# Nanobody variants against a bacterial hydrogenase iron-sulfur subunit

The nanobody covers a mostly helical surface on its target, a bacterial hydrogenase iron-sulfur subunit. Two helical stretches supply much of the site, mixing leucine, isoleucine, methionine and tyrosine with polar and charged residues, and a segment near the C-terminus completes it.

Target sequence: MSEFEPKIILFYCQFCPDKGINSACSADFRMPSNIKRIRIPCAGSVDILHLMHALEAGADGAFVLACMEGDCHNETGNVKAQKRVDYVKKLLEDLGLEPDRVGIYYLNSSQGPGLKNIAKEILDKIKELGPSPLAVSEAA

Starting nanobody: QLQLVESGGGLVQAGGSMRLSCAASGSSDDGYRGWHRQAPGKQRELVAAILFDHTGYDDSVKGRFTISRDNTKNTVYLQMNSLKVEDTAVYYCARPDLKHPSEFYWGQGTQVTVSS

Predicted starting complex, target first:
């Protein structure tokens, strides 16, 4: 039987690429196939339901990748996203689930290595936590 | 606007059983419902929660209470077995307030009284 292969949803802000065409988000590495990327207009477009439905659909983790503070075109979108992620963490804890199955990361448009490190951190985190109880209830 | 309606409370003898219902009227299903309770002179505390098909319970009710959901009726239930006098409280149903994180929408509550 193969080892656990995490299923991850990553919502990411389209404005990283808008900062002069040289998108650091994908410039020099290939995102692992375990991570399904969903492009969004802004981190502030992600609400609690997007994160909860990603988990319902079978993801072991659901994450938001936002532009750095000060780089967000909607100024407060990152703050809203952070608060919504924090709220979902609390809801997971109410159920006895690991809160780190959701999270938010920030990427500086001028520092391309950050995306590779973020992807590794996400994969390592979910590998440590193991399969989501929501994702494996039928298969287990 | 009140969109959560609890029912099923009342008086019951210790060791007895009771089922509470939380009917939600209206719009989007966020997948989460919580049952909380507030005993006289105490703070409101989480009793059980359900997210989709996954359930969580406070240690004081594990094995005695069961939370469940009927998707067709937009209703969540709390089956309470082996009731104790300590379970006496007003029971509230909660759903997340998507516009004000860290807050819930609450029902009006239903009284459960367990007599010895």
């Amino acid at each position: 039987m193969s080892e656990f292969e995490p299923k991850i949803i990553l919502f990411y802000c389209q404005f990283c690429p808008d900062k002069g065409i040289n998108s650091a988000c994908s410039a020099d590495f290939r995102m692992p196939s375990n991570i399904k990327r969903i492009r969004i207009p802004c981190a502030g477009s992600v609400d609690i339901l997007h994160l909860m439905h990603a988990l319902e659909a079978g993801a072991d983790g659901a994450f938001v990748l936002a532009c750095m503070e000060g780089d967000c075109h909607n100024e407060t979108g990152n703050v809203k996203a952070q608060k919504r992620v924090d709220y979902v963490k609390k809801l997971l804890e109410d159920l006895g689930l690991e809160p780190d199955r959701v999270g938010i990361y920030y990427l500086n448009s001028s520092q391309g290595p950050g995306l590779k490190n973020i992807a590794k951190e996400i994969l390592d985190k979910i590998k440590e936590l193991g399969p989501s109880p929501l994702a494996v209830s039928e298969a287990a | 606007q009140l969109q959560l309606v609890e029912s099923g409370g009342g008086l019951v003898q210790a060791g007895g059983s009771m089922r509470l219902s939380c009917a939600a009227s209206g719009s989007s299903d966020d997948g989460y419902r919580g049952w909380h309770r507030q005993a006289p002179g105490k703070q409101r505390e989480l009793v059980a929660a359900i997210l989709f098909d996954h359930t969580g319970y406070d240690d004081s009710v594990k094995g005695r209470f069961t939370i469940s959901r009927d998707n067709t009726k937009n209703t969540v239930y709390l089956q309470m077995n082996s009731l104790k006098v300590e379970d006496t409280a007003v029971y509230y149903c909660a759903r997340p307030d998507l516009k004000h994180p860290s807050e819930f929408y609450w029902g009006q509550g239903t009284q459960v009284t367990v007599s010895s």

All structures are computed, and each binding outcome is estimated from the modelled interface rather than measured. Numbering is sequential along each chain, with no antibody scheme applied.

In the starting nanobody, Tyr32 of CDR1 lies against target Leu91 and hydrogen bonds to target Asp94, which framework Leu46 also touches. CDR2 spans the target from Met52 and Glu56 to Leu95 and Leu134, while CDR3 covers target Ile48, Leu49, Tyr87 and Leu91. Each step compares one mutation with the parent, the best design up to that point.

## Step 1: P96G

P96G is predicted to bind more weakly than the parent and is not kept. Pro96 of CDR3 rests against target Tyr87 and Leu91, whereas the glycine variant cannot be placed reliably on the target. Removing the ring probably costs both a nonpolar contact and a restraint on the loop.

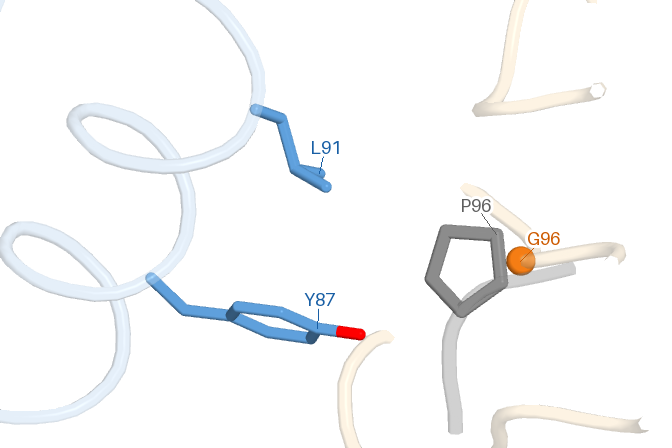
P96G is laid onto the parent's pose, with the old side chain in gray, the new residue in orange and target Tyr87 and Leu91 in blue. Each close-up shows one of several predicted models, with close polar atoms joined by dashes; the text goes by what most predictions agree on, which may be fewer bonds.

## Step 2: F52G

Predicted affinity falls with F52G, and the parent stands. Phe52 of CDR2 lies across target Met52, His53 and Glu56. The variant's position is uncertain, but glycine has no side chain to cover this stretch of helix, so lost packing is a likely cause.

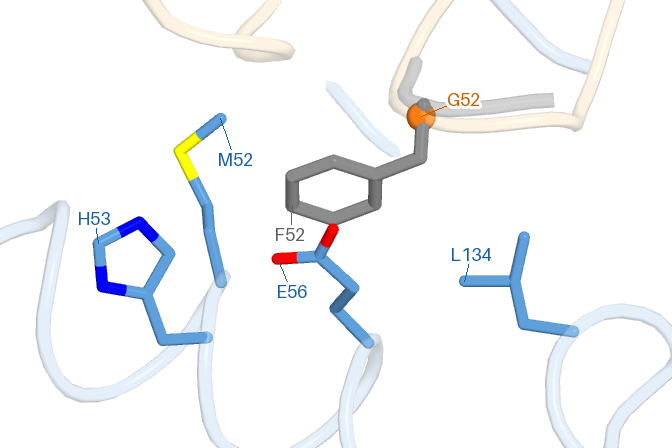
F52G is overlaid on the parent's pose beside target Met52, His53, Glu56 and Leu134.

## Step 3: D29P

D29P gives a predicted loss and is set aside. Asp29 of CDR1 only grazes target Leu49 and His53, and the variant yields no dependable model of the complex, so contacts explain little. Proline restricts the backbone and may disturb the shape of the loop.

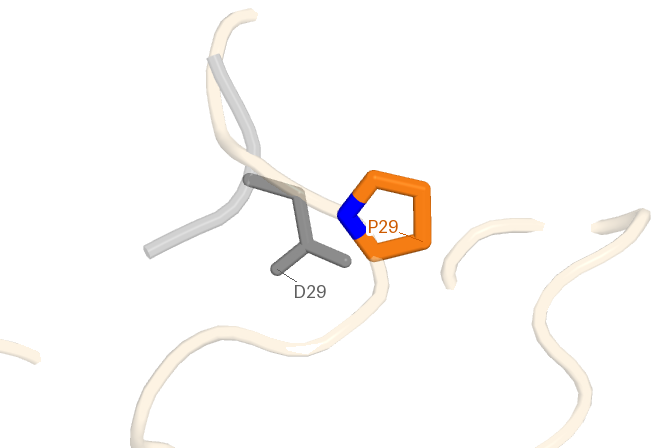
D29P is laid onto the parent's pose, with no target residue near enough to draw.

## Step 4: A49I

With A49I, predicted binding is weaker, so alanine stays. Ala49 of CDR2 sits against target Leu95. Isoleucine is also nonpolar, but its larger, branched side chain may not fit the space, although the variant's placement is too uncertain to show a clash.

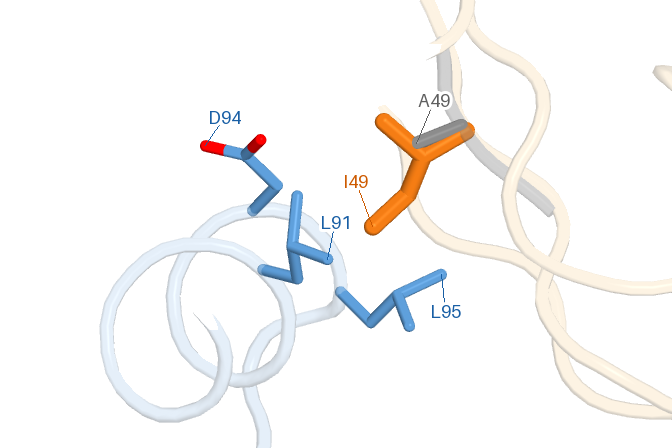
A49I is superimposed on the parent's pose near target Leu91, Asp94 and Leu95.

## Step 5: F52H

F52H lowers predicted affinity and is not carried forward. The phenyl ring of binder Phe52 meets target Met52, His53 and Glu56, while no trustworthy arrangement emerges for histidine. Its ring is smaller and more polar, which suggests that aromatic character alone is insufficient here.

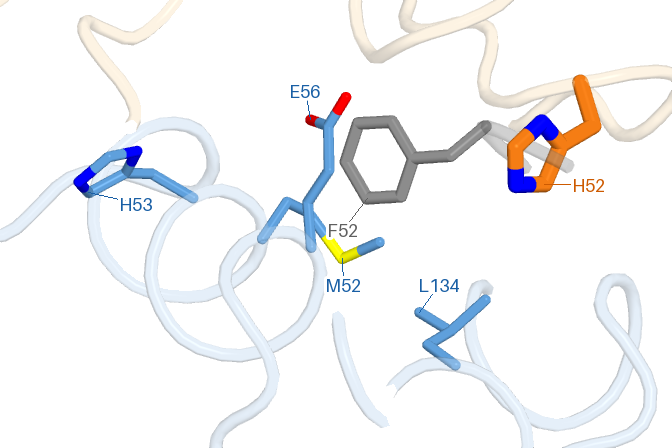
F52H is shown with target Met52, His53, Glu56 and Leu134.

## Step 6: A49G

The A49G variant is predicted to bind more weakly and is dropped. It lacks the methyl group with which binder Ala49 touches target Leu95, and its binding geometry is unresolved. Since isoleucine also loses, alanine may be close to the size this position accommodates.

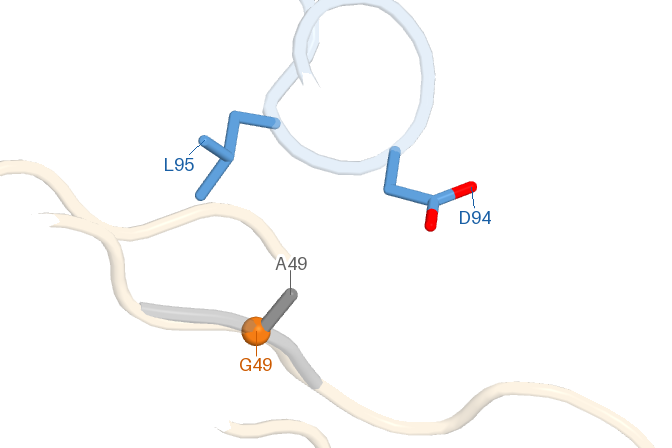
A49G is overlaid on the parent's pose next to target Asp94 and Leu95.

## Step 7: K99G

K99G brings a predicted gain, and this variant becomes the parent. Neither lysine nor glycine at this CDR3 position makes a consistent contact with the target, so contacts do not explain the result. Glycine might let the loop settle more comfortably, or removing the positive charge might help.

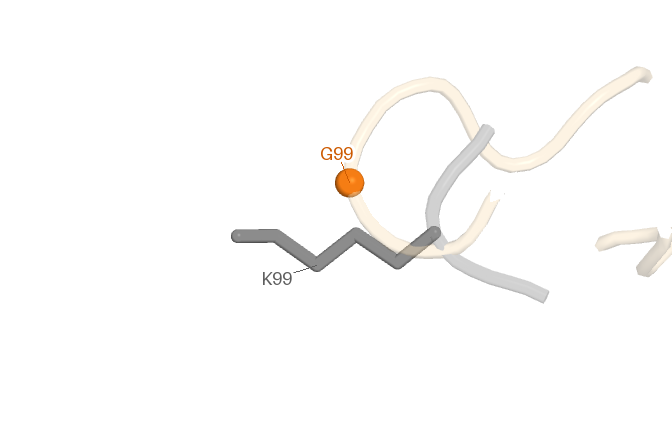
K99G is shown with no target residue close enough to draw.

## Step 8: F52R

Predicted affinity decreases with F52R, leaving the K99G parent in place. In that parent, Phe52 lies against target Met52 and Glu56. Arginine could in principle pair with the glutamate, but the variant has no reliable modelled position. As with glycine and histidine, the loss plausibly reflects the missing hydrophobic ring.

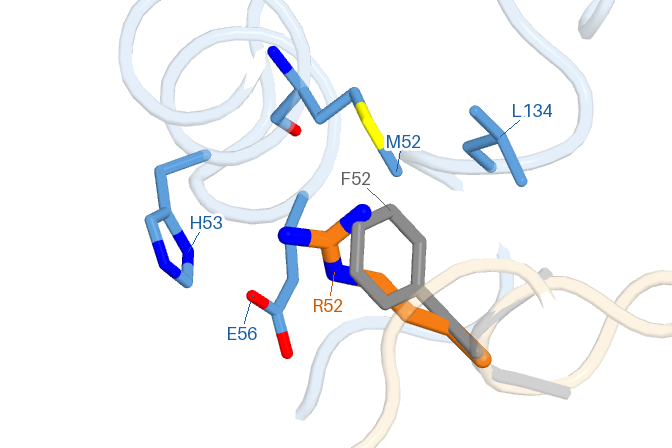
F52R is laid onto the parent's pose among target Met52, His53, Glu56 and Leu134.

## Step 9: E103W

E103W causes a large predicted loss and is rejected. Glu103 of CDR3 hydrogen bonds through its backbone to target Tyr87, and the variant cannot be positioned with confidence. A backbone bond does not require glutamate, so the effect may be indirect: the bulky indole or the lost charge could alter how the loop sits.

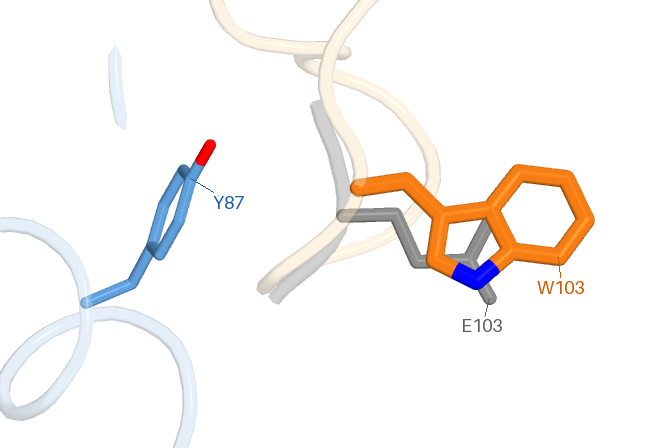
E103W appears beside target Tyr87.

## Step 10: G31F

G31F is predicted to bind more tightly and joins K99G in the parent. Gly31 of CDR1 has no lasting contact with the target, whereas Phe31 reaches target Leu49, Met52 and Leu91. The ring appears to fill a hydrophobic patch between the two helical stretches.

Contacts also form elsewhere: binder Asp29 with target Leu49, binder Pro101 with target Ile48, and binder Phe104 with target Lys90. The gain may therefore include a closer fit of both CDR1 and CDR3.

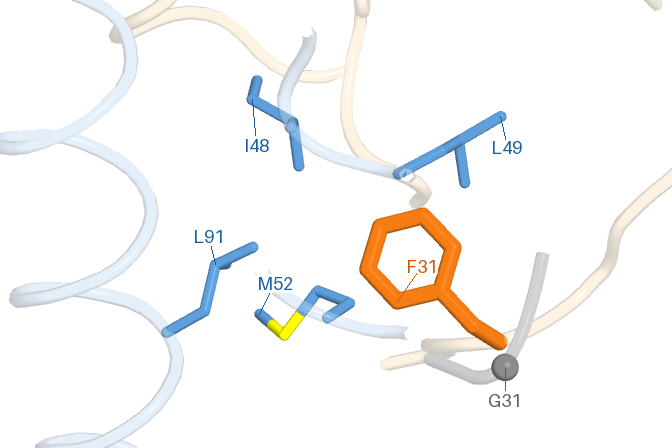
G31F is shown with target Ile48, Leu49, Met52 and Leu91.

## Step 11: D97R

Predicted affinity falls sharply with D97R, and aspartate is retained. Either residue at this CDR3 position only brushes target Tyr87, and the differences lie elsewhere. Binder Phe31 loses target Leu91, binder Pro101 loses target Ile48, and binder Phe104 trades target Lys90 for Tyr87. A longer side chain of opposite charge seems to rearrange the packing around it.

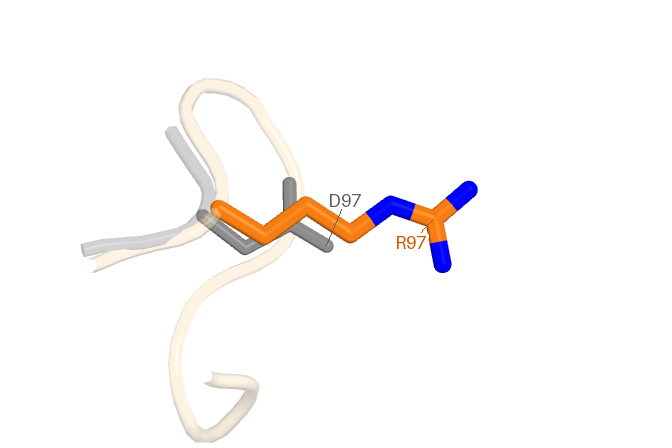
D97R is shown without target residues, as none lies close enough.

## Step 12: P101D

P101D leaves predicted binding about the same, so the parent is unchanged. Pro101 of CDR3 touches target Ile48, Lys83 and Tyr87. Aspartate instead lies against target Arg84 and forms a salt bridge with it, while binder Phe104 loses contact with target Lys90. The new charge pair may roughly offset the lost packing.

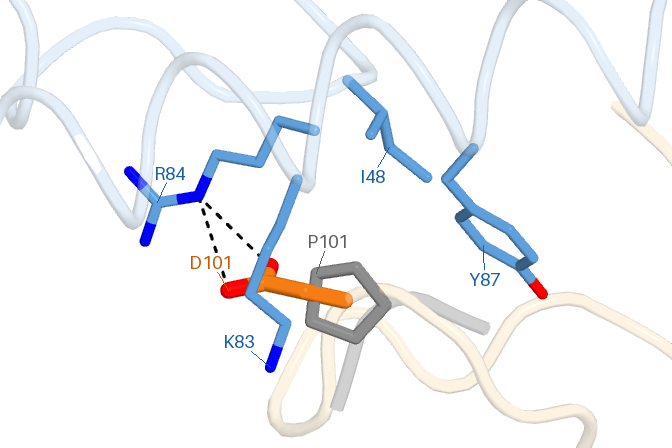
P101D appears with target Ile48, Lys83, Arg84 and Tyr87.

## Step 13: S102G

Predicted affinity rises with S102G, which is carried forward alongside G31F and K99G. Serine and glycine at this CDR3 position both make only marginal contact with target Tyr87, leaving the gain unexplained by contacts. Added backbone freedom might ease the fit of the neighbouring binder residues Pro101 and Glu103.

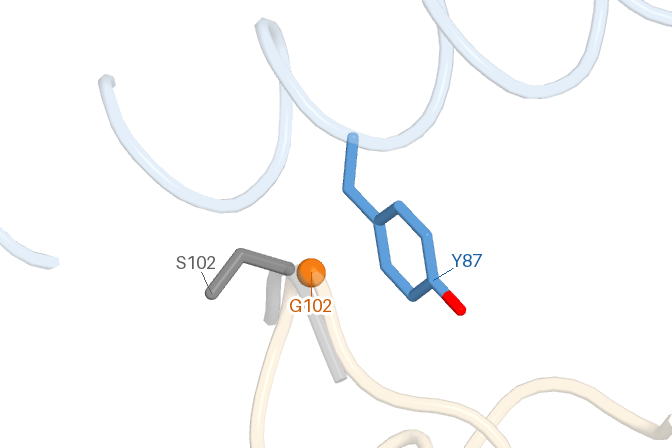
S102G is shown next to target Tyr87.

## Step 14: F52N

For F52N, predicted binding is weaker, and phenylalanine remains. Binder Phe52 contacts target Met52, Glu56 and Leu134 in this parent. Asparagine keeps only Glu56, to which it adds a hydrogen bond.

Elsewhere, binder Ala49 gains contact with target Asp94, and binder His54 hydrogen bonds to the backbone of target Leu95. In CDR1, however, Asp29 loses its contact with target Leu49 and its hydrogen bond to target His53, and Phe31 loses target Leu91. The new interactions apparently do not compensate for these losses and the missing ring.

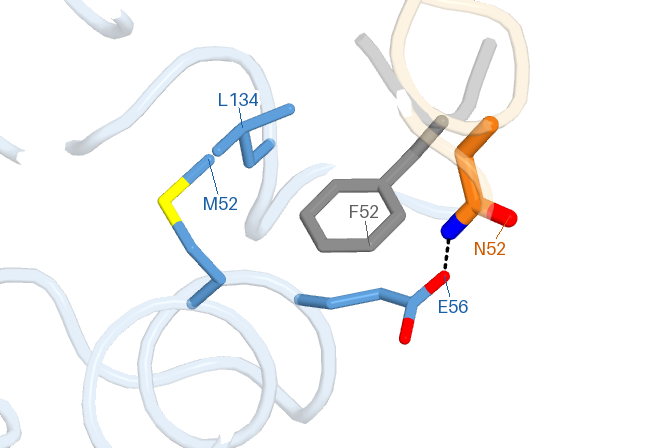
F52N is drawn with target Met52, Glu56 and Leu134.

## Step 15: Y32F

Y32F is predicted to bind far more weakly and is not kept. Both rings at this CDR1 position lie against target Leu91, Asp94 and Leu95, but only tyrosine hydrogen bonds to Asp94. Because the mutation removes just the hydroxyl and preserves the packing, that bond is the likeliest source of the difference. A carboxylate covered by a nonpolar ring may be costly without a donor beside it.

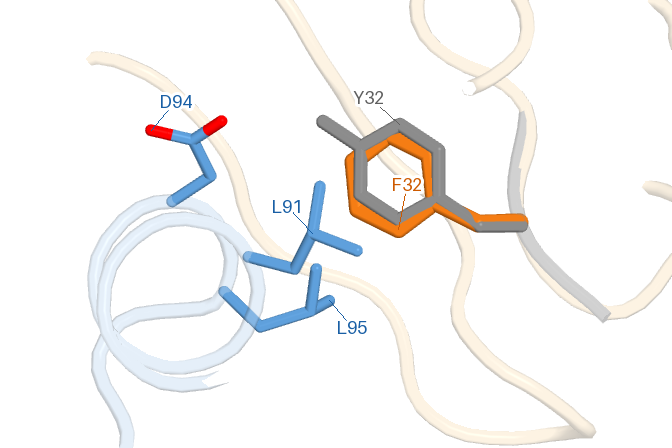
Y32F is shown against target Leu91, Asp94 and Leu95.

## The top-ranked design

The best design of the series carries G31F, K99G and S102G. It is predicted to bind far more tightly than the starting nanobody, although confidence in its modelled interface is only moderate.

Final nanobody: QLQLVESGGGLVQAGGSMRLSCAASGSSDDFYRGWHRQAPGKQRELVAAILFDHTGYDDSVKGRFTISRDNTKNTVYLQMNSLKVEDTAVYYCARPDLGHPGEFYWGQGTQVTVSS

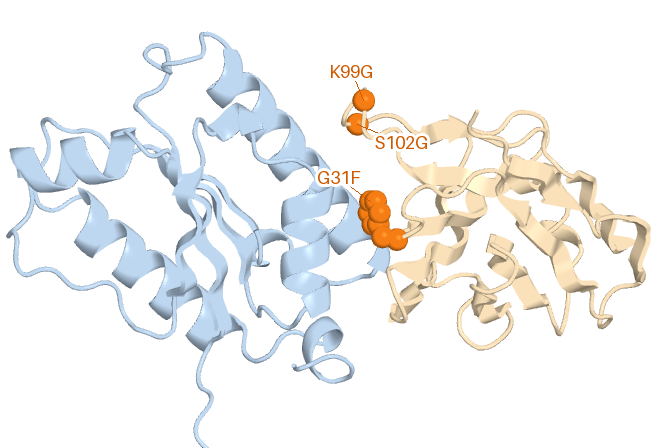
The final complex shows the target in pale blue and the nanobody in pale orange, with G31F, K99G and S102G marked by orange spheres.

## What this target wants from a binder

The predictions favor hydrophobic coverage of the helical surface together with a well-placed hydrogen bond. In CDR1, they favor phenylalanine over glycine at position 31, where the ring spans target Leu49, Met52 and Leu91, and tyrosine at 32, whose hydroxyl reaches target Asp94. In CDR2, they favor a small alanine at 49 against target Leu95 and a hydrophobic ring at 52 over target Met52, Glu56 and Leu134.

In CDR3, the preferred design keeps Pro96 against target Tyr87 and Leu91, along with Asp97 and Glu103. Glycine is favored at 99 and 102, perhaps for reasons of loop shape, while position 101 accepts either proline packing or an aspartate paired with target Arg84. Binder Leu46, Leu51, His54, Leu98 and Phe104 also line the interface, and binder Asp53 sits near the like charge of target Glu138, but none of these positions is varied.

The largest predicted losses come from removing the binder's Tyr32 hydroxyl, placing arginine at 97 and placing tryptophan at 103. The predictions also disfavor proline at 29, glycine at 96, glycine or isoleucine at 49, and glycine or a polar or positively charged side chain in place of Phe52.